Substitutions in a minibinder against a Helicobacter methyltransferase

The target is a class I SAM-dependent methyltransferase from Helicobacter.

Target sequence: MRVRGGGAFRETSINTWKSSFNYDVEFKQRSQILLDLLSQEEKKNLRSVLDLGCGIQYFKDVLRENGLAPIYCGVDLYPHKEDNILCDFNKGEFPNFSKQGFDLIVCAGLFEYIVDLQGLVNKICALSPNHILCSYNFDGISLQNSIWVNRLDQKSLFNLFFLNDYYLNDYKTHRRNNPTGYFLFCKKEKMGR

Starting binder sequence: MELTSKEIFKKLAELFDALEKVVKNPDSTKEDFDELVKKLEKEVSGNPILKIQLAALVKMFSE

Predicted complex (target, then binder):
């Protein structure tokens, strides 16, 4: 019952868990695309980053490669890095960050695995980051053959954030063949900066 | 113009639906889209958040 996969009748396979220890250049590229949505000023002002569903900490590597060294906290279901905070969002778990603020929260390749995605987005926005970066694959792949547990359209994805007063500040989509969207949401108070 | 969060949410849903409807209609022209955008820009001119959101949505639906 490992967690990035489907509901109660579908178990996350041992092969999926084992293969996510391996470096995946596409996950690295995804993290660079997400970082590029921030302006140079926004990048320079990053002091703290929370990376949800961090894997082997691809976003940390991308930050370092771009000359950035904010305080970094990675959260994942699996201990791909020894300093990952282990957390199962589908069991309603969320780490206690009451003493920490984050300028940026990153959700790369996470949302497709989350059963109560509105609940997770509510918790993310309650941390009040200046910015949220996320990716979402709008692919038409059949859910019966996929470990993804939701299939949102773009409006439904955006509404998760709009309900929390987070608004779209920038985005990038792949042109064809891969309907992955990359989105930068901004806290209401920071709109137009 | 100061709108509540609920009012902003409702208006954003209306903006999204209007743009999506034109884009998904195979009979729509670029002129139809541009006319809609002009109308929507007028509707949101008094609210900075809605202006920024409309600009982002228009860019996205134009691609």

Every structure and outcome here is a computational prediction, and none has been measured.

The first variant makes the substitution Phe9Ile in the binder's helix 1, where phenylalanine rests against target Asn159, Phe162 and Leu163. The calculation strongly disfavors it, so the starting design remains the reference, the best design so far and the basis for the next variant. The binder can no longer be placed reliably. A smaller, branched side chain may cover this patch less well than a flat ring.

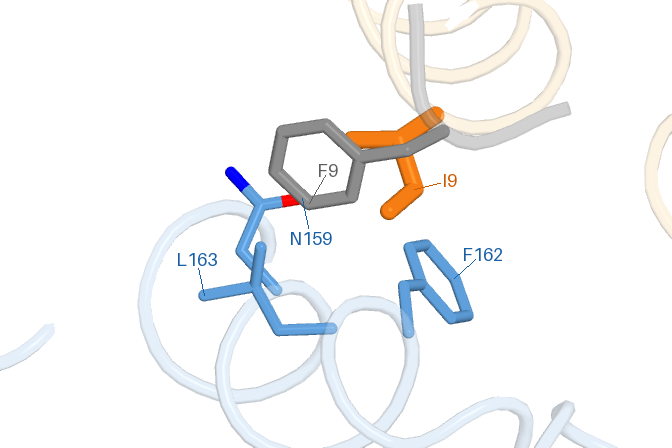
Phe9Ile, with the old side chain in gray, the new one in orange, and target Asn159, Phe162 and Leu163 in blue. Only one of the repeated predictions is pictured each time, with dashes for its possible hydrogen bonds; only those that persist from model to model count as bonds in the text.

Met60Ile changes a helix 3 residue that touches target Gln154, Phe158 and Tyr171 and makes a backbone hydrogen bond to that tyrosine. It is predicted to be helpful and becomes the reference. Isoleucine gives up Gln154 but keeps the aromatic neighbors and the hydrogen bond. Being less flexible than methionine, it may lose less freedom when it settles against the rings.

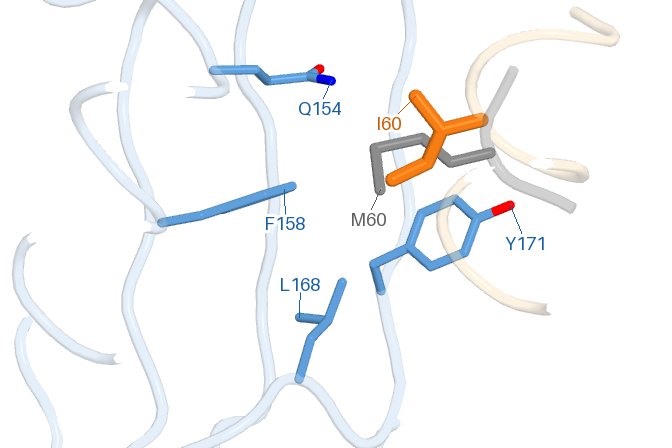
Met60Ile with target Gln154, Phe158, Leu168 and Tyr171.

Phe9Ile is now tried with Ile60 in place, again replacing the ring that meets target Asn159, Phe162 and Leu163. The variant is disfavored and set aside. This time the model shows isoleucine reaching Phe162 and Leu163 but missing Asn159, which supports the idea that the ring's breadth matters.

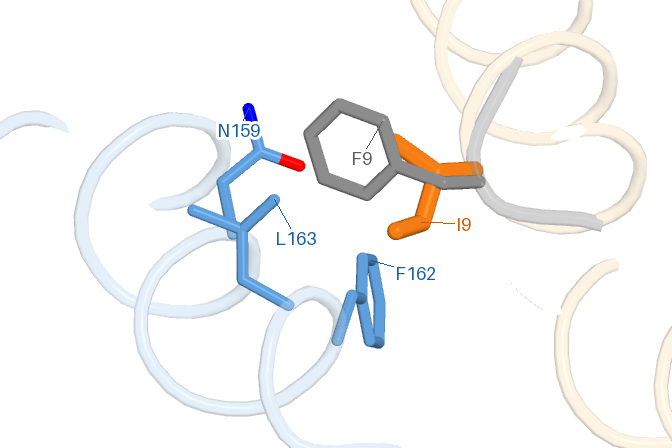
Phe9Ile with target Asn159, Phe162 and Leu163.

Phe9Glu + Ser45Ala + Gln53Asn alters that same ring along with binder Ser45, which has no lasting target contact from helix 2, and Gln53 in helix 3. The glutamine lies against target Tyr167 and Leu168 and hydrogen bonds to the Leu168 backbone. The combination is predicted to be very harmful and is dropped. No dependable binding geometry emerges. A charge on a largely nonpolar patch and a shortened hydrogen-bonding side chain are both plausible causes, but their effects cannot be separated.

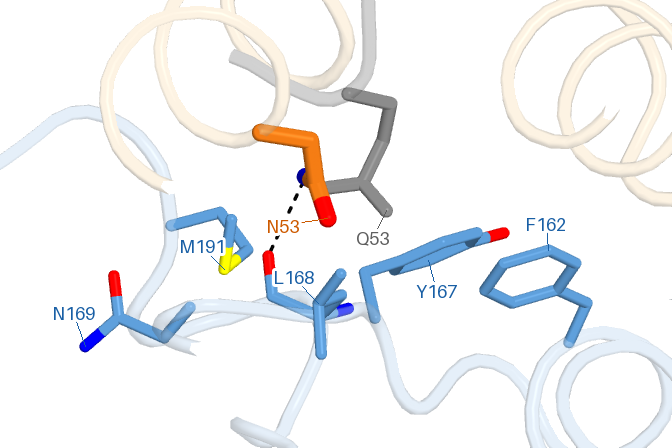
Gln53Asn with nearby target residues, including Tyr167 and Leu168.

Lys59Leu replaces a helix 3 lysine that leans on target Tyr171. It is strongly disfavored, and the lysine stays. Leucine still touches the tyrosine, but neighboring binder Ile60 loses its backbone hydrogen bond to it, perhaps because the end of the helix sits differently.

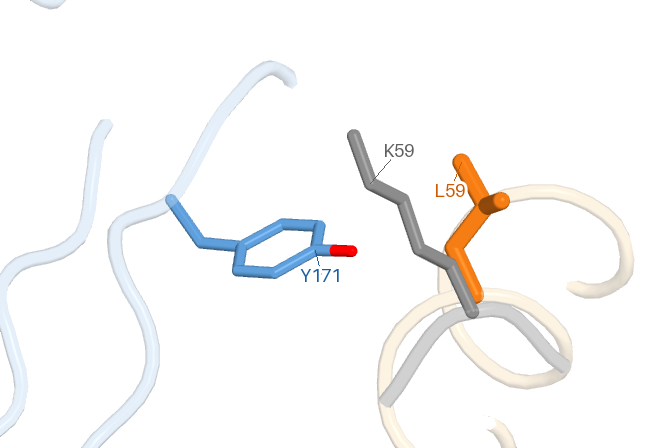
Lys59Leu beside target Tyr171.

Ile52Phe enlarges a helix 3 side chain that contacts target Met191. The calculation strongly disfavors it, leaving the reference unchanged. Phenylalanine keeps Met191 and also reaches target Asn169, so the contacts do not explain the result. Touching more of the target does not guarantee a better fit.

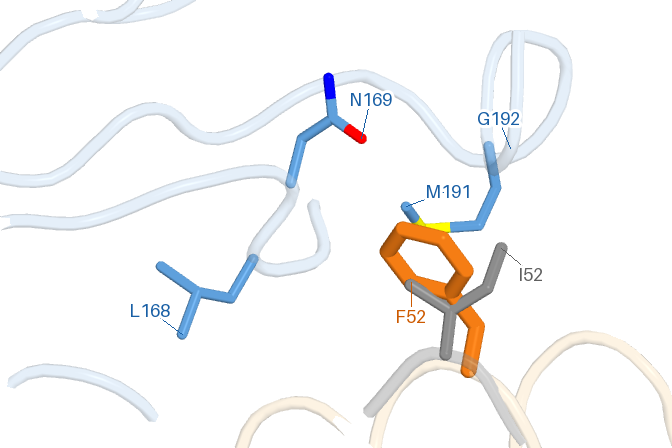
Ile52Phe with target Leu168, Asn169, Met191 and Gly192.

Ile60Val trims the binder residue that meets target Phe158 and Tyr171. The substitution is predicted to be very harmful, so isoleucine is retained. Valine touches only Tyr171 and lacks the backbone hydrogen bond, suggesting that it is too short to span both rings. A salt bridge gained between binder Lys59 and target Asp170 evidently does not compensate.

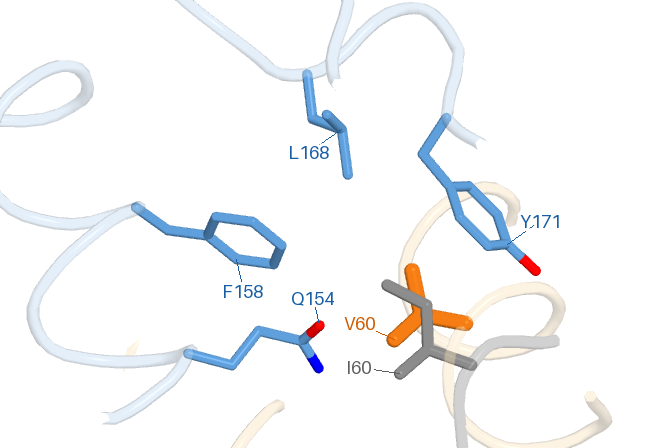
Ile60Val with target Gln154, Phe158, Leu168 and Tyr171.

Ala13Asn changes a helix 1 alanine that only grazes target Lys155. The calculation strongly favors this variant, and it becomes the reference. Asparagine lies against Lys155 and hydrogen bonds to target Asn159. The likely reason is that its amide reaches polar partners, whereas alanine's methyl group is short and cannot form such bonds.

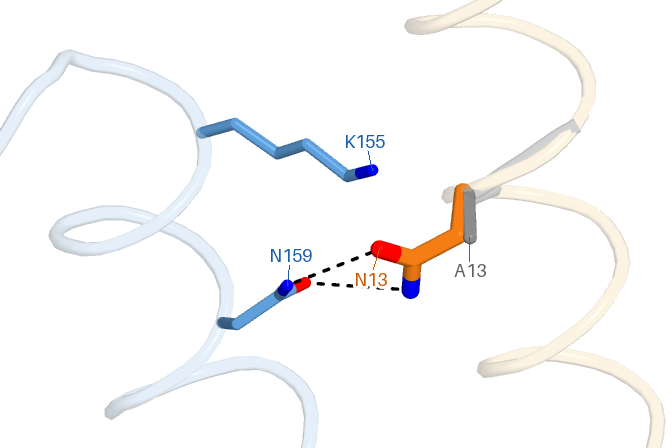
Ala13Asn with target Lys155 and Asn159.

Phe16Tyr + Ile52Trp + Ala56Thr involves both contacting helices. In helix 1, binder Phe16 touches target Gln154, Lys155 and Phe158. In helix 3, Ile52 meets target Met191, and Ala56 just brushes target Leu168 and Tyr171. The set is predicted to be helpful, and all three substitutions enter the reference. Tyrosine keeps a ring against Lys155 and Phe158 while hydrogen bonding to Gln154. Tryptophan spreads over target Tyr167, Asn169, Cys186 and Met191, and threonine settles on Leu168. Any of these could contribute. Binder Ile60 loses its backbone hydrogen bond here too, so that loss alone is unlikely to explain the earlier setbacks.

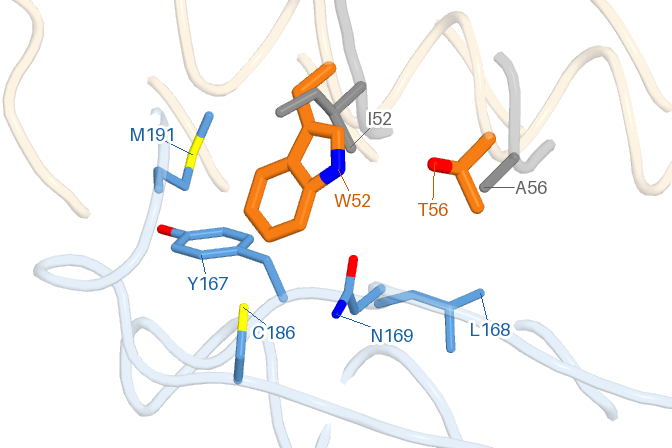
Ile52Trp + Ala56Thr with target Tyr167, Leu168, Asn169, Cys186 and Met191.

Gln53Ile replaces the glutamine that contacts target Tyr167 and hydrogen bonds to the Leu168 backbone. It is disfavored and is not kept. Isoleucine touches target Tyr167 and Met191, while binder Trp52 leaves target Tyr167 and Cys186 and gains a hydrogen bond to Asn169. The cost probably comes from removing the backbone's polar partner, which a hydrocarbon side chain cannot replace.

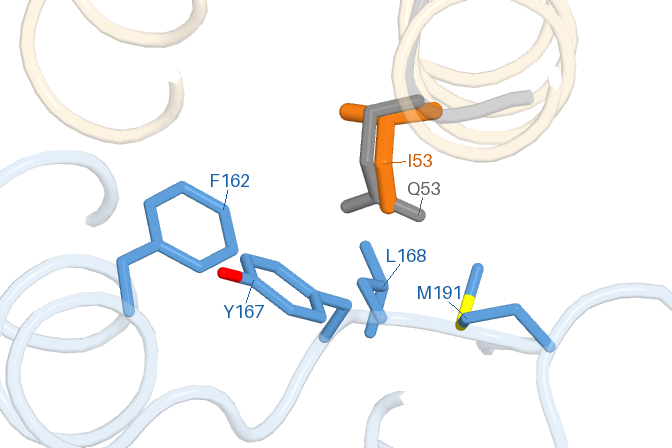
Gln53Ile with target Phe162, Tyr167, Leu168 and Met191.

Pro48Lys + Trp52Val + Gln53Ile repeats that substitution and also replaces the broadly contacting tryptophan and a helix 3 proline resting on target Met191. The predicted harm is large, and the reference stands. Lysine only skims target Met191 and Gly192, valine reaches just Met191, and the bond to target Leu168 is again missing. Thinner packing may add to the loss of glutamine, though each substitution's share is unknown.

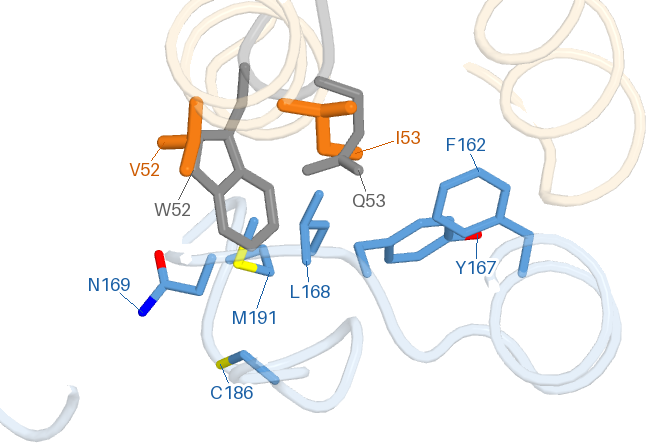
Trp52Val + Gln53Ile among target residues including Tyr167, Leu168, Cys186 and Met191.

Thr56Val swaps a hydroxyl for a methyl group on the binder residue touching target Leu168. It is predicted to be harmless but brings no clear gain, so threonine stays. Valine contacts target Leu168 and Tyr171. The two side chains have similar shapes, and the hydroxyl appears dispensable.

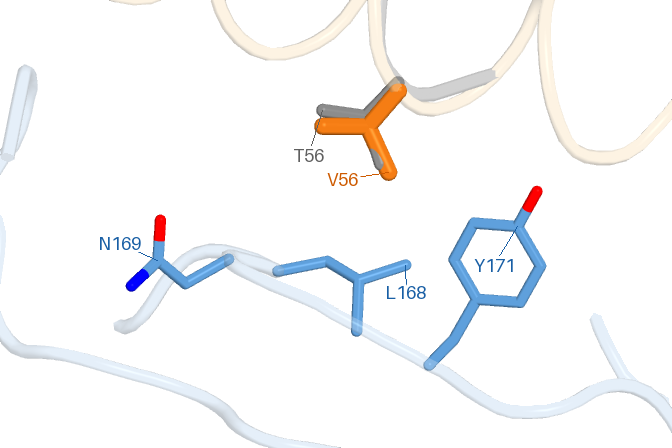
Thr56Val with target Leu168, Asn169 and Tyr171.

Leu12Ile + Ile49Ser + Ile60Phe changes three nonpolar binder residues. Leu12 in helix 1 sits against target Phe162 and Tyr167, Ile49 in helix 3 against target Tyr167, Lys188 and Met191, and Ile60 against target Phe158 and Tyr171. The variant is strongly disfavored and is discarded. Ile12 keeps the same partners, Ser49 retains only Met191, and Phe60 adds target Gln154 and the backbone bond to Tyr171. Elsewhere, binder Tyr16 loses its hydrogen bond and binder Leu57 leaves Phe158. Either lost packing at position 49 or crowding at position 60 could be responsible.

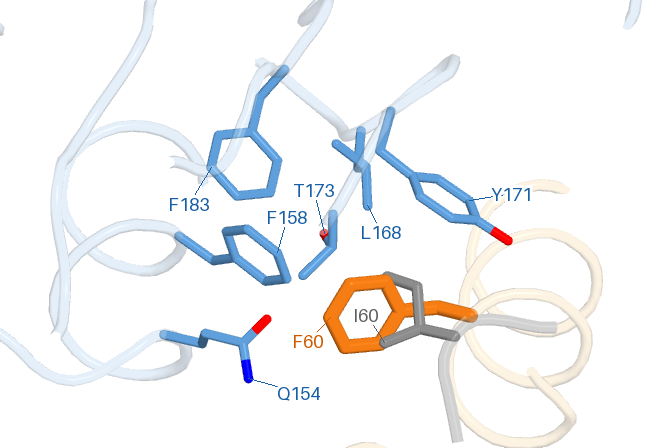
Ile60Phe among target residues including Gln154, Phe158 and Tyr171.

Tyr16Glu replaces the tyrosine that hydrogen bonds to target Gln154 and covers Lys155 and Phe158. It is predicted to be very harmful, so tyrosine remains. Glutamate contacts target Lys155 and Phe162 and hydrogen bonds to Asn159, but leaves Gln154 and Phe158. Binder Asn13 also loses its packing on Lys155, and binder Glu20 comes near the like-charged target Asp153. Lost aromatic packing and these disturbances probably outweigh the new bond.

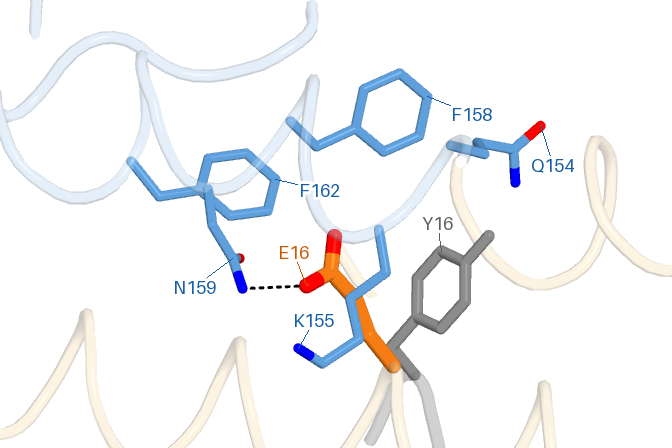
Tyr16Glu with target Gln154, Lys155, Phe158, Asn159 and Phe162.

Trp52Ile restores the starting residue where tryptophan spans target Tyr167, Asn169, Cys186 and Met191. The calculation is about indifferent, and the reference keeps tryptophan. Isoleucine touches only Met191, so the extra contacts seem to bring little net benefit. The earlier gain from three substitutions therefore more likely comes from binder Tyr16, Thr56 or both.

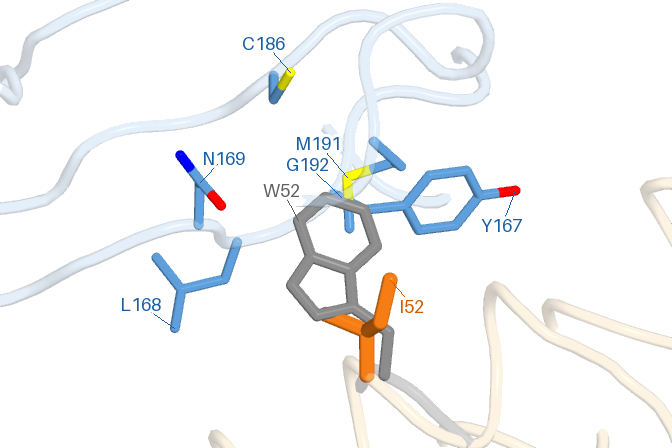
Trp52Ile among target residues including Tyr167, Asn169, Cys186 and Met191.

The best design overall carries Ala13Asn + Phe16Tyr + Ile52Trp + Ala56Thr + Met60Ile. The calculation strongly favors it over the start and predicts its interface with confidence.

Final binder sequence: MELTSKEIFKKLNELYDALEKVVKNPDSTKEDFDELVKKLEKEVSGNPILKWQLATLVKIFSE

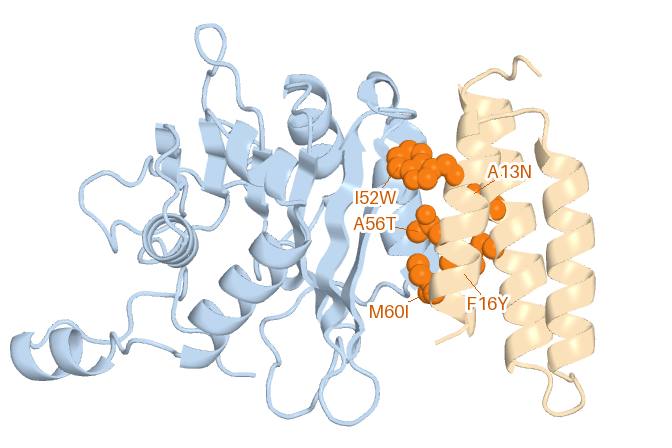
The final complex, with the target in pale blue, the binder in pale orange, and side chains that differ from the start as orange spheres.

For this target, the predictions favor a binder whose helices 1 and 3 cover the target's aromatic Phe158, Phe162, Tyr167 and Tyr171 with well-sized side chains. On the binder, that means rings at positions 9 and 16 and isoleucine at 60, supported by nonpolar Ile8, Leu12, Ile49 and Leu57. They also favor polar groups that reach a partner, most clearly binder Asn13 with target Lys155 and Asn159, and binder Gln53 with the target's Leu168 backbone. The links from binder Ser5 to target Asp165 and from binder Asp17 to target Lys155 persist, though no variant tests them.

Binder position 56 accepts threonine or valine, and position 52 accepts isoleucine or tryptophan but fares poorly with phenylalanine. The predictions argue against removing the rings at 9 and 16, shortening 60 to valine, or exchanging Gln53 or Lys59 for branched hydrocarbons. Fit and well-placed hydrogen bonds appear to matter more than added contact alone.